# Fitting a nanobody to a helix of DNA polymerase III subunit delta

The surface this nanobody covers is a largely hydrophobic stretch of helix with a glutamate in its middle, plus a lysine on a nearby loop. It belongs to DNA polymerase III subunit delta from Rhodobacterales, and the sequence may represent only one domain.

Target: MQDVLTLISSLKRPTLLVRTARHGIADYNRVVHLRRALKAETLPGPGQAIIKLMEIEAVVDQQRKTKRAEYSVAHHVEILVALMCEARILKSQKSARSAAMAEG

Starting nanobody: QVQLVESGGGLVRPGGSLRLSCAASGSSFDTYSMGWYRQAPGKQRELVARIGLLGITDYADSVKGRFTISRDNAKNAVYLQMNSLKPEDTAVYYCNAELITDPSANYWGQGTQVTVSS

Predicted complex (target, then binder):
């Protein structure tokens, strides 16, 4: 899990793309947006979701770099928003787990 | 469009080993999640192992610790190393390629027979 969080923070994407995705965090809804992003009937937990989203994002970013007709900026932003949001959920779960262990 | 050809099946005694290969032809191998499935007579096709672009694997419980999936993107190939084979592993094994961005777009090989028998 630490390796996944480190990978997310090391992504080198255009500043405008990343900034646009950050503004979408507040409107994120796991049930609607993650299901659409993964095209999945059953939603995975945050860790598995991040893994799947990273693979999708890698393909989509390659489409951007090679100027493929199927590339969509809106879709790429959607994937990045989901990645950022799932990473925040995962961090929150790890912090809660660490706090519980320290108290008990 | 991707075409998949499996090889390496055969007859082996219980406890033996086989290595399956899947050669992919066509474009963009590095946009697919790859997997092996199997189907025994009278049974539904079941997942054996999958491997994603980033190398993350998923195995059926019945094969964990015995089977290892790997991929070689330079050679457009996927492999399944099968150790400690049991009679219940007898099946036709199919290679599958699933588009990472759209799982409904997927392709199958024609299969290779694996028979584990005394």

Numbering is sequential along each chain and follows no antibody scheme. All structures here are predictions, and every effect on binding is computed from them rather than measured. Each mutant makes one change to the parent sequence, the best nanobody so far.

## From the helix to the K39 loop

Problem: The binder's L54, in CDR2, rests against target M54 and E55, and its backbone hydrogen-bonds to E55. What does L to K at position 54 do?

Solution: Predicted affinity falls sharply, and no reliable complex emerges. Lysine might seem a partner for E55, but the hydrophobic contact with M54 probably matters more.

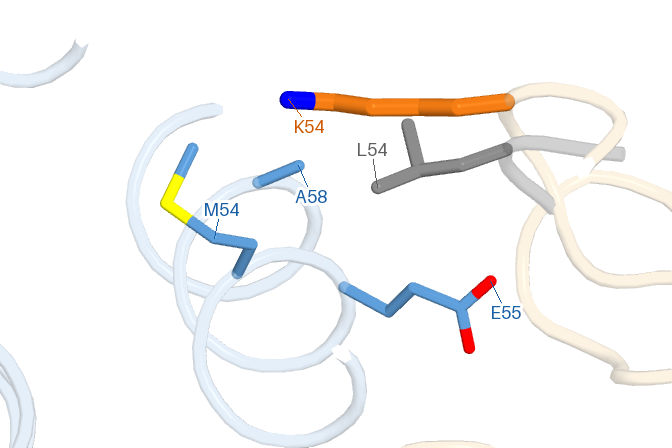
L to K at position 54 near target M54, E55 and A58, with the old side chain gray, the new one orange and the target's residues blue. These views use one predicted model apiece and draw its polar contacts as dashes; the text goes by what most predictions agree on, which may be fewer bonds.

Problem: In CDR3, D102 grazes target K39. How does D to W at position 102 fare?

Solution: It ranks far worse, with no dependable binding mode. Losing a negative charge near the lysine could be responsible, as could the added bulk.

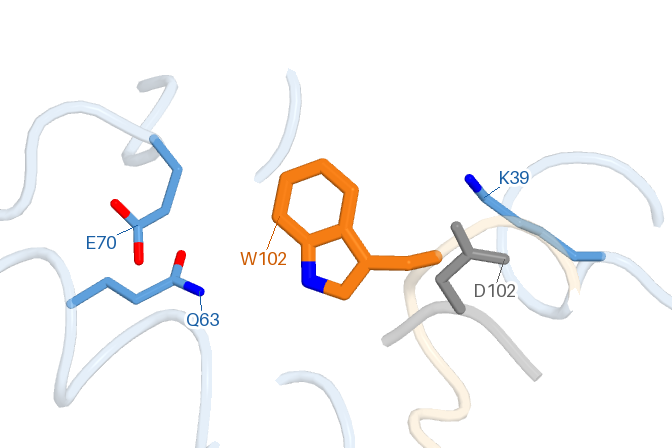
D to W at position 102, laid onto the parent's pose, with target K39, Q63 and E70.

Problem: The binder's I100 lies against target E55, I56 and V59. What follows from I to V at position 100?

Solution: Predicted affinity increases, and the change is carried forward. Valine keeps only the V59 contact, so extra packing cannot explain the gain. The shorter side chain may let CDR3 settle more comfortably.

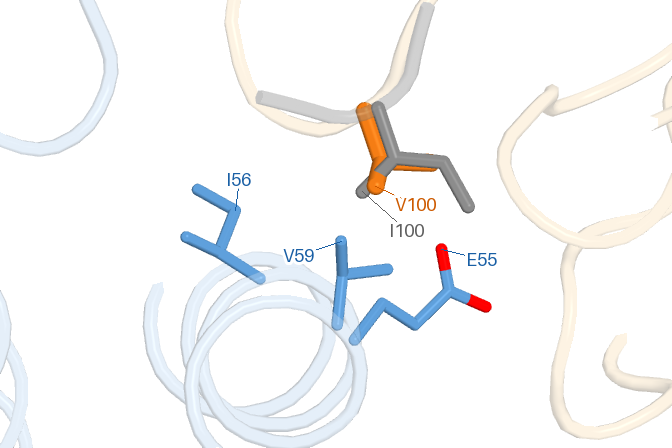
I to V at position 100, with target E55, I56 and V59.

Problem: The binder's T101 touches target I56 and V59. What about T to F at position 101?

Solution: Predicted binding is greatly reduced, and the nanobody's placement becomes uncertain. Although the neighbors are hydrophobic, a rigid ring may be too bulky here.

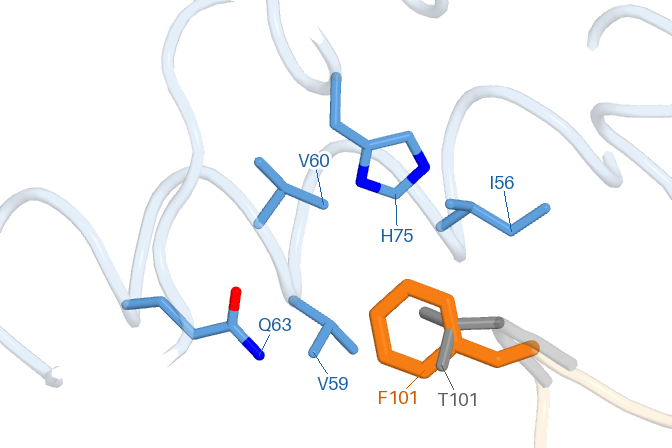
T to F at position 101, with target I56, V59, V60, Q63 and H75.

## Around E55 and V59

Problem: The binder's L53 contacts target E55 and hydrogen-bonds to it through the backbone. Does L to I at position 53 matter?

Solution: This mutant ranks better and becomes the parent sequence. The contacts stay the same and offer no explanation, though branching nearer the backbone might steady the loop.

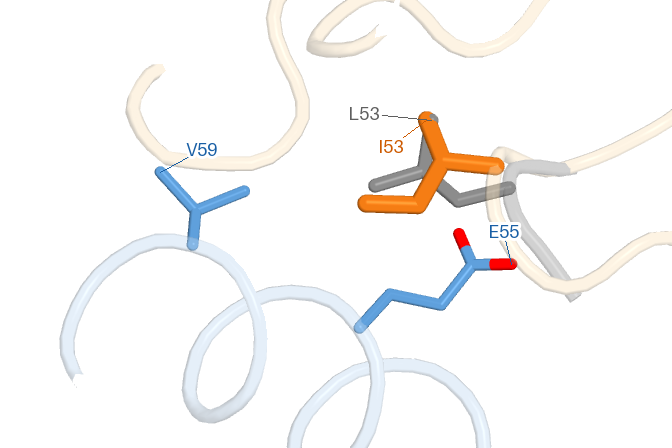
L to I at position 53, with target E55 and V59.

Problem: The binder's G52 just brushes target E55. What happens with G to R at position 52?

Solution: The change is expected to hurt badly. Arginine forms a salt bridge with E55 and touches target I51, while binder V100 gains contact with E55. However, the arginine sits near the positive target K52, and binder L54 loses its backbone hydrogen bond, suggesting that the added bulk displaces CDR2.

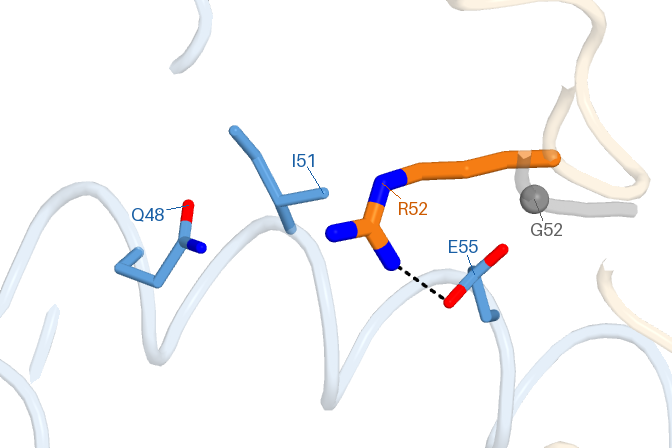
G to R at position 52, with target Q48, I51 and E55.

Problem: The binder's V100 leans on target V59. What is the effect of V to N at position 100?

Solution: Predicted affinity drops steeply, leaving no trustworthy arrangement of the chains. A polar amide is probably a poor partner for the target's valine.

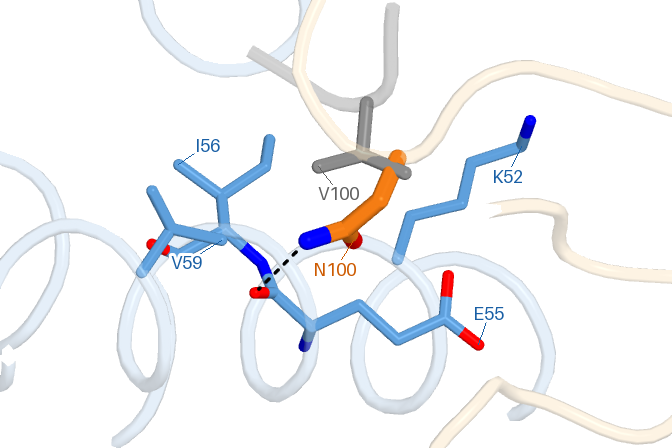
V to N at position 100, with target K52, E55, I56 and V59.

Problem: The binder's I53 meets target E55 through packing and a backbone hydrogen bond. How does I to F at position 53 compare?

Solution: It ranks far worse and cannot be placed with confidence. The ring may not fit where the backbone approaches E55 so closely.

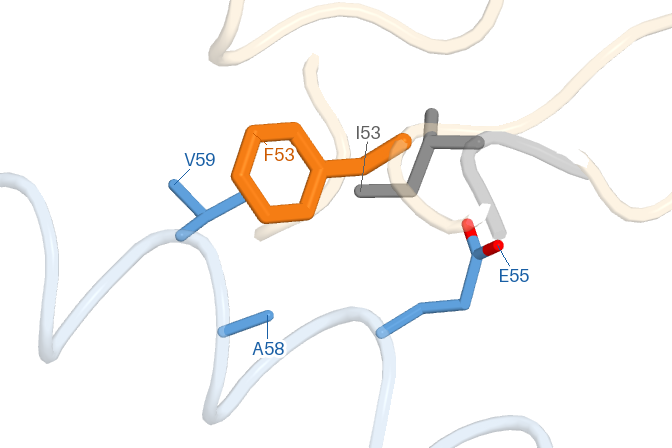
I to F at position 53, with target E55, A58 and V59.

## CDR3 and its neighbors

Problem: The binder's P103 makes faint contact with target L38 and K39. What comes of P to M at position 103?

Solution: Predicted binding is much reduced. Methionine only skims those residues and target K52. Binder V100 picks up E55, but D102 loses its contact with K39, so proline may be holding the loop in shape.

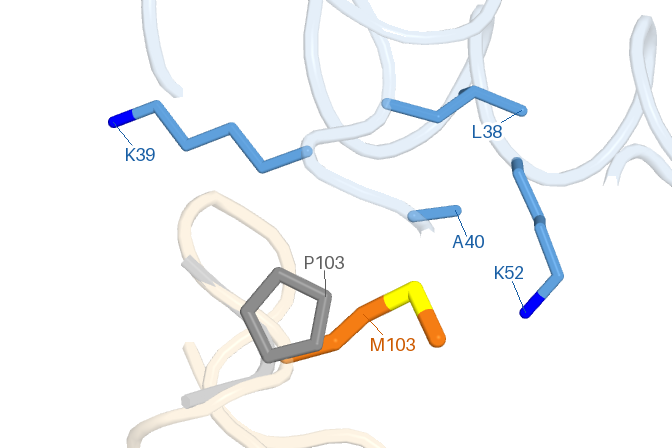
P to M at position 103, with target L38, K39, A40 and K52.

Problem: The binder's V100 still sits against target V59. What does V to L at position 100 bring?

Solution: Predicted affinity decreases dramatically, and no convincing complex forms. Leucine is hydrophobic too, so shape probably matters: unlike valine and isoleucine, it does not branch at the beta carbon.

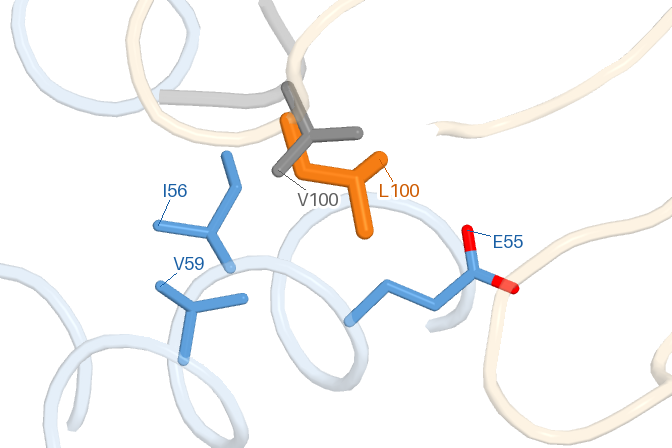
V to L at position 100, with target E55, I56 and V59.

Problem: In the current parent sequence, T101 contacts target V59. How does T to W at position 101 turn out?

Solution: The mutant ranks far worse, even though tryptophan reaches both target I56 and V59. The contacts do not account for this, but as with phenylalanine, an aromatic ring may crowd the site.

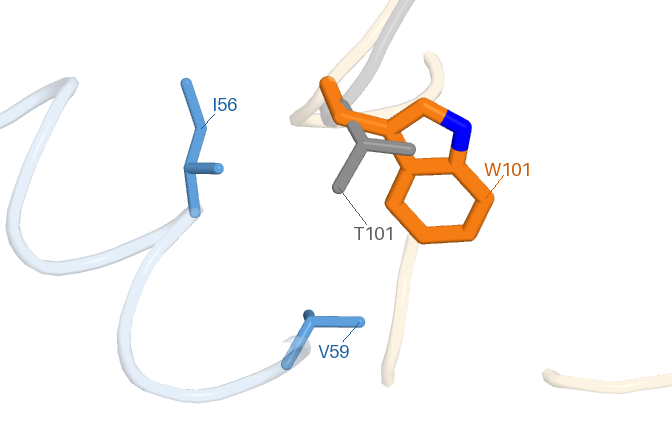
T to W at position 101, with target I56 and V59.

Problem: With T101 again resting on target V59, what does T to Q at position 101 do?

Solution: Predicted binding is essentially unchanged, and threonine stays. Glutamine keeps the V59 contact and hydrogen-bonds to target Q63, while binder V100 gains E55. A flexible polar chain seems tolerated, but an exposed hydrogen bond may offer little over one with water.

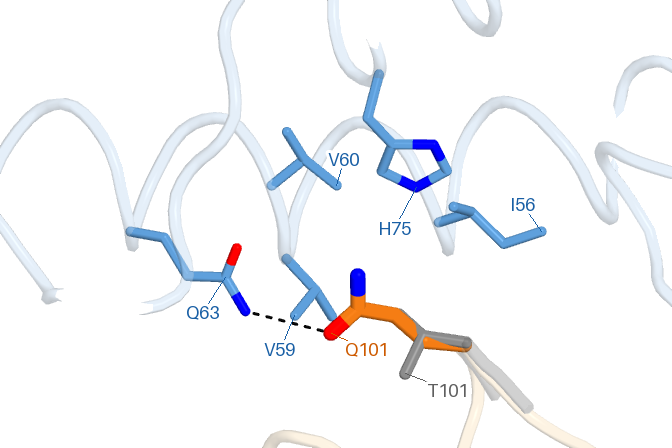
T to Q at position 101, with target I56, V59, V60, Q63 and H75.

## Along the helix from I51 to V59

Problem: The binder's L54 covers target M54 and E55, with a backbone hydrogen bond to the latter. What about L to V at position 54?

Solution: Predicted affinity falls, though less than with lysine. The hydrogen bond survives and binder V100 gains E55, but position 54 no longer packs against M54 or E55. Valine is probably too short.

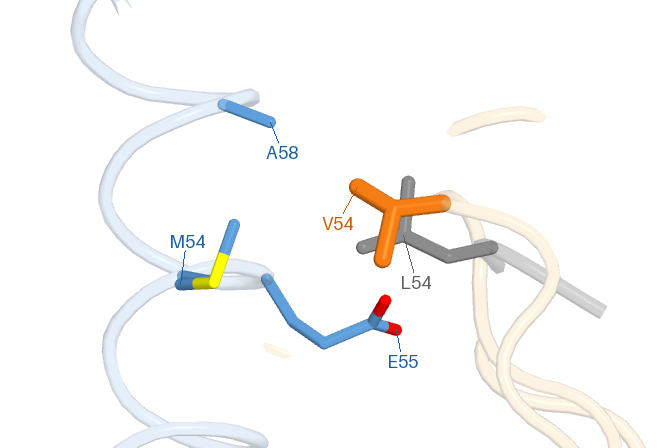
L to V at position 54, with target M54, E55 and A58.

Problem: Target V59 remains the partner of binder V100. What results from V to S at position 100?

Solution: Predicted binding is strongly reduced. Serine gives up V59 and only grazes target E55 and I56, and binder L54 loses its backbone hydrogen bond. A weaker hydrophobic contact in CDR3 may unsettle CDR2 as well.

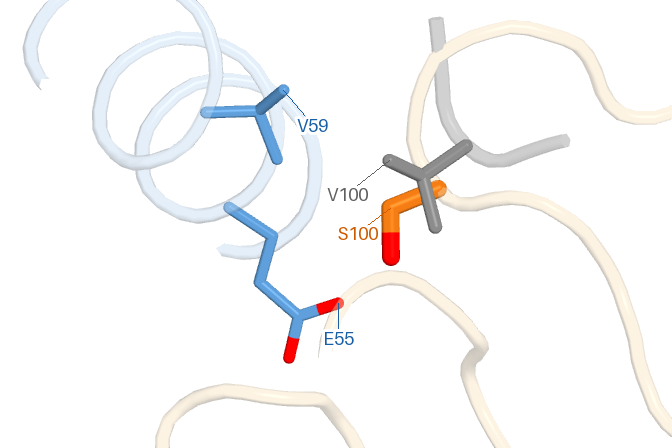
V to S at position 100, with target E55 and V59.

Problem: At the same contact between binder V100 and target V59, how does V to H at position 100 perform?

Solution: It is expected to hurt severely, and no binding mode is predicted reliably. A flat, polar ring probably matches neither the shape nor the chemistry of this spot.

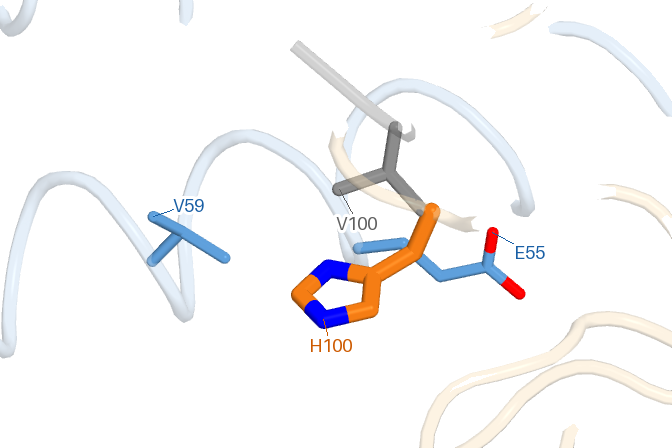
V to H at position 100, with target E55 and V59.

Problem: In CDR2, the binder's I56 touches target I51. What follows from I to W at position 56?

Solution: Predicted binding is improved, and the change joins the parent sequence. Tryptophan keeps I51 and extends over target M54 and E55. Its broad ring likely buries more of the helix's nonpolar surface.

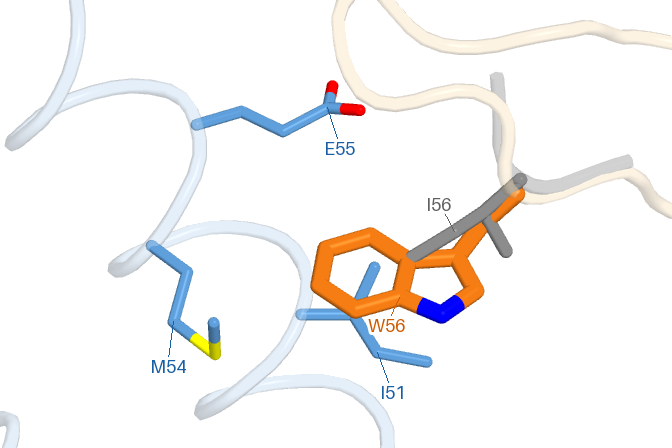
I to W at position 56, with target I51, M54 and E55.

Problem: The binder's G52 is only lightly in contact with target E55. What does G to A at position 52 do?

Solution: Predicted affinity falls a long way, although alanine now presses against E55. Together with the arginine result, this suggests that the site lacks room for a side chain or needs glycine's backbone freedom.

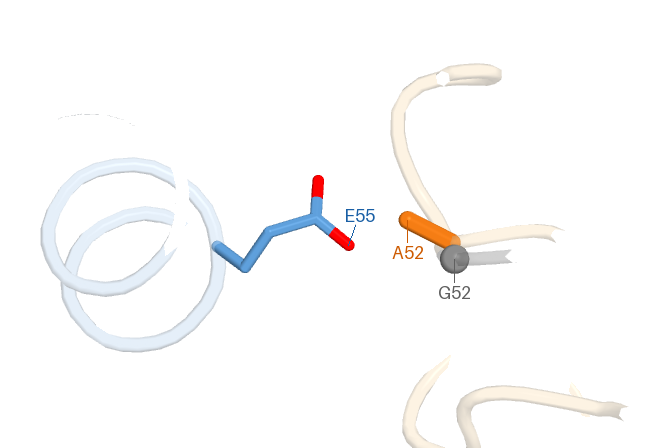
G to A at position 52, with target E55.

## What this target wants

The best design ranks far better than the start and has a confidently predicted interface. It carries L to I at position 53, I to W at position 56 and I to V at position 100.

Final nanobody: QVQLVESGGGLVRPGGSLRLSCAASGSSFDTYSMGWYRQAPGKQRELVARIGILGWTDYADSVKGRFTISRDNAKNAVYLQMNSLKPEDTAVYYCNAELVTDPSANYWGQGTQVTVSS

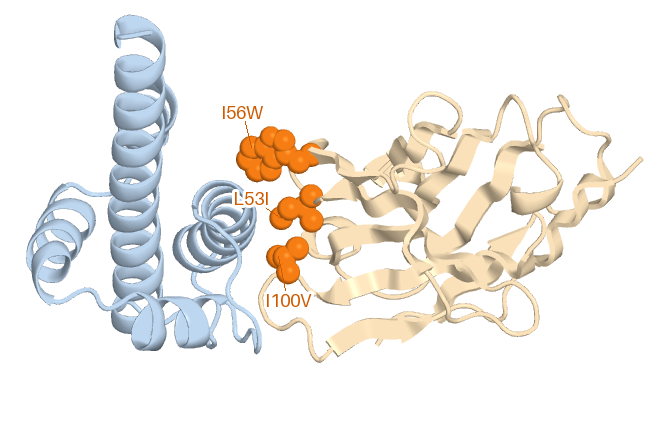
The whole final complex, with the target pale blue, the binder pale orange and the side chains that differ from the start as orange spheres.

The predictions favor a CDR2 whose backbone hydrogen-bonds to target E55 from positions 53 and 54. That loop does best with glycine at 52, isoleucine at 53, leucine at 54 to reach target M54, and tryptophan at 56 to span target I51, M54 and E55.

Target V59 is covered by the binder's T31, V100 and T101. Position 100 favors a compact, beta-branched hydrophobic side chain, while 101 accepts threonine or glutamine. Near target K39, the binder's D102 and P103 are best kept.

The predictions argue against aromatic rings at binder positions 53, 101 and 102, polar residues or leucine at 100, and positive charges at 52 or 54, even with E55 so close.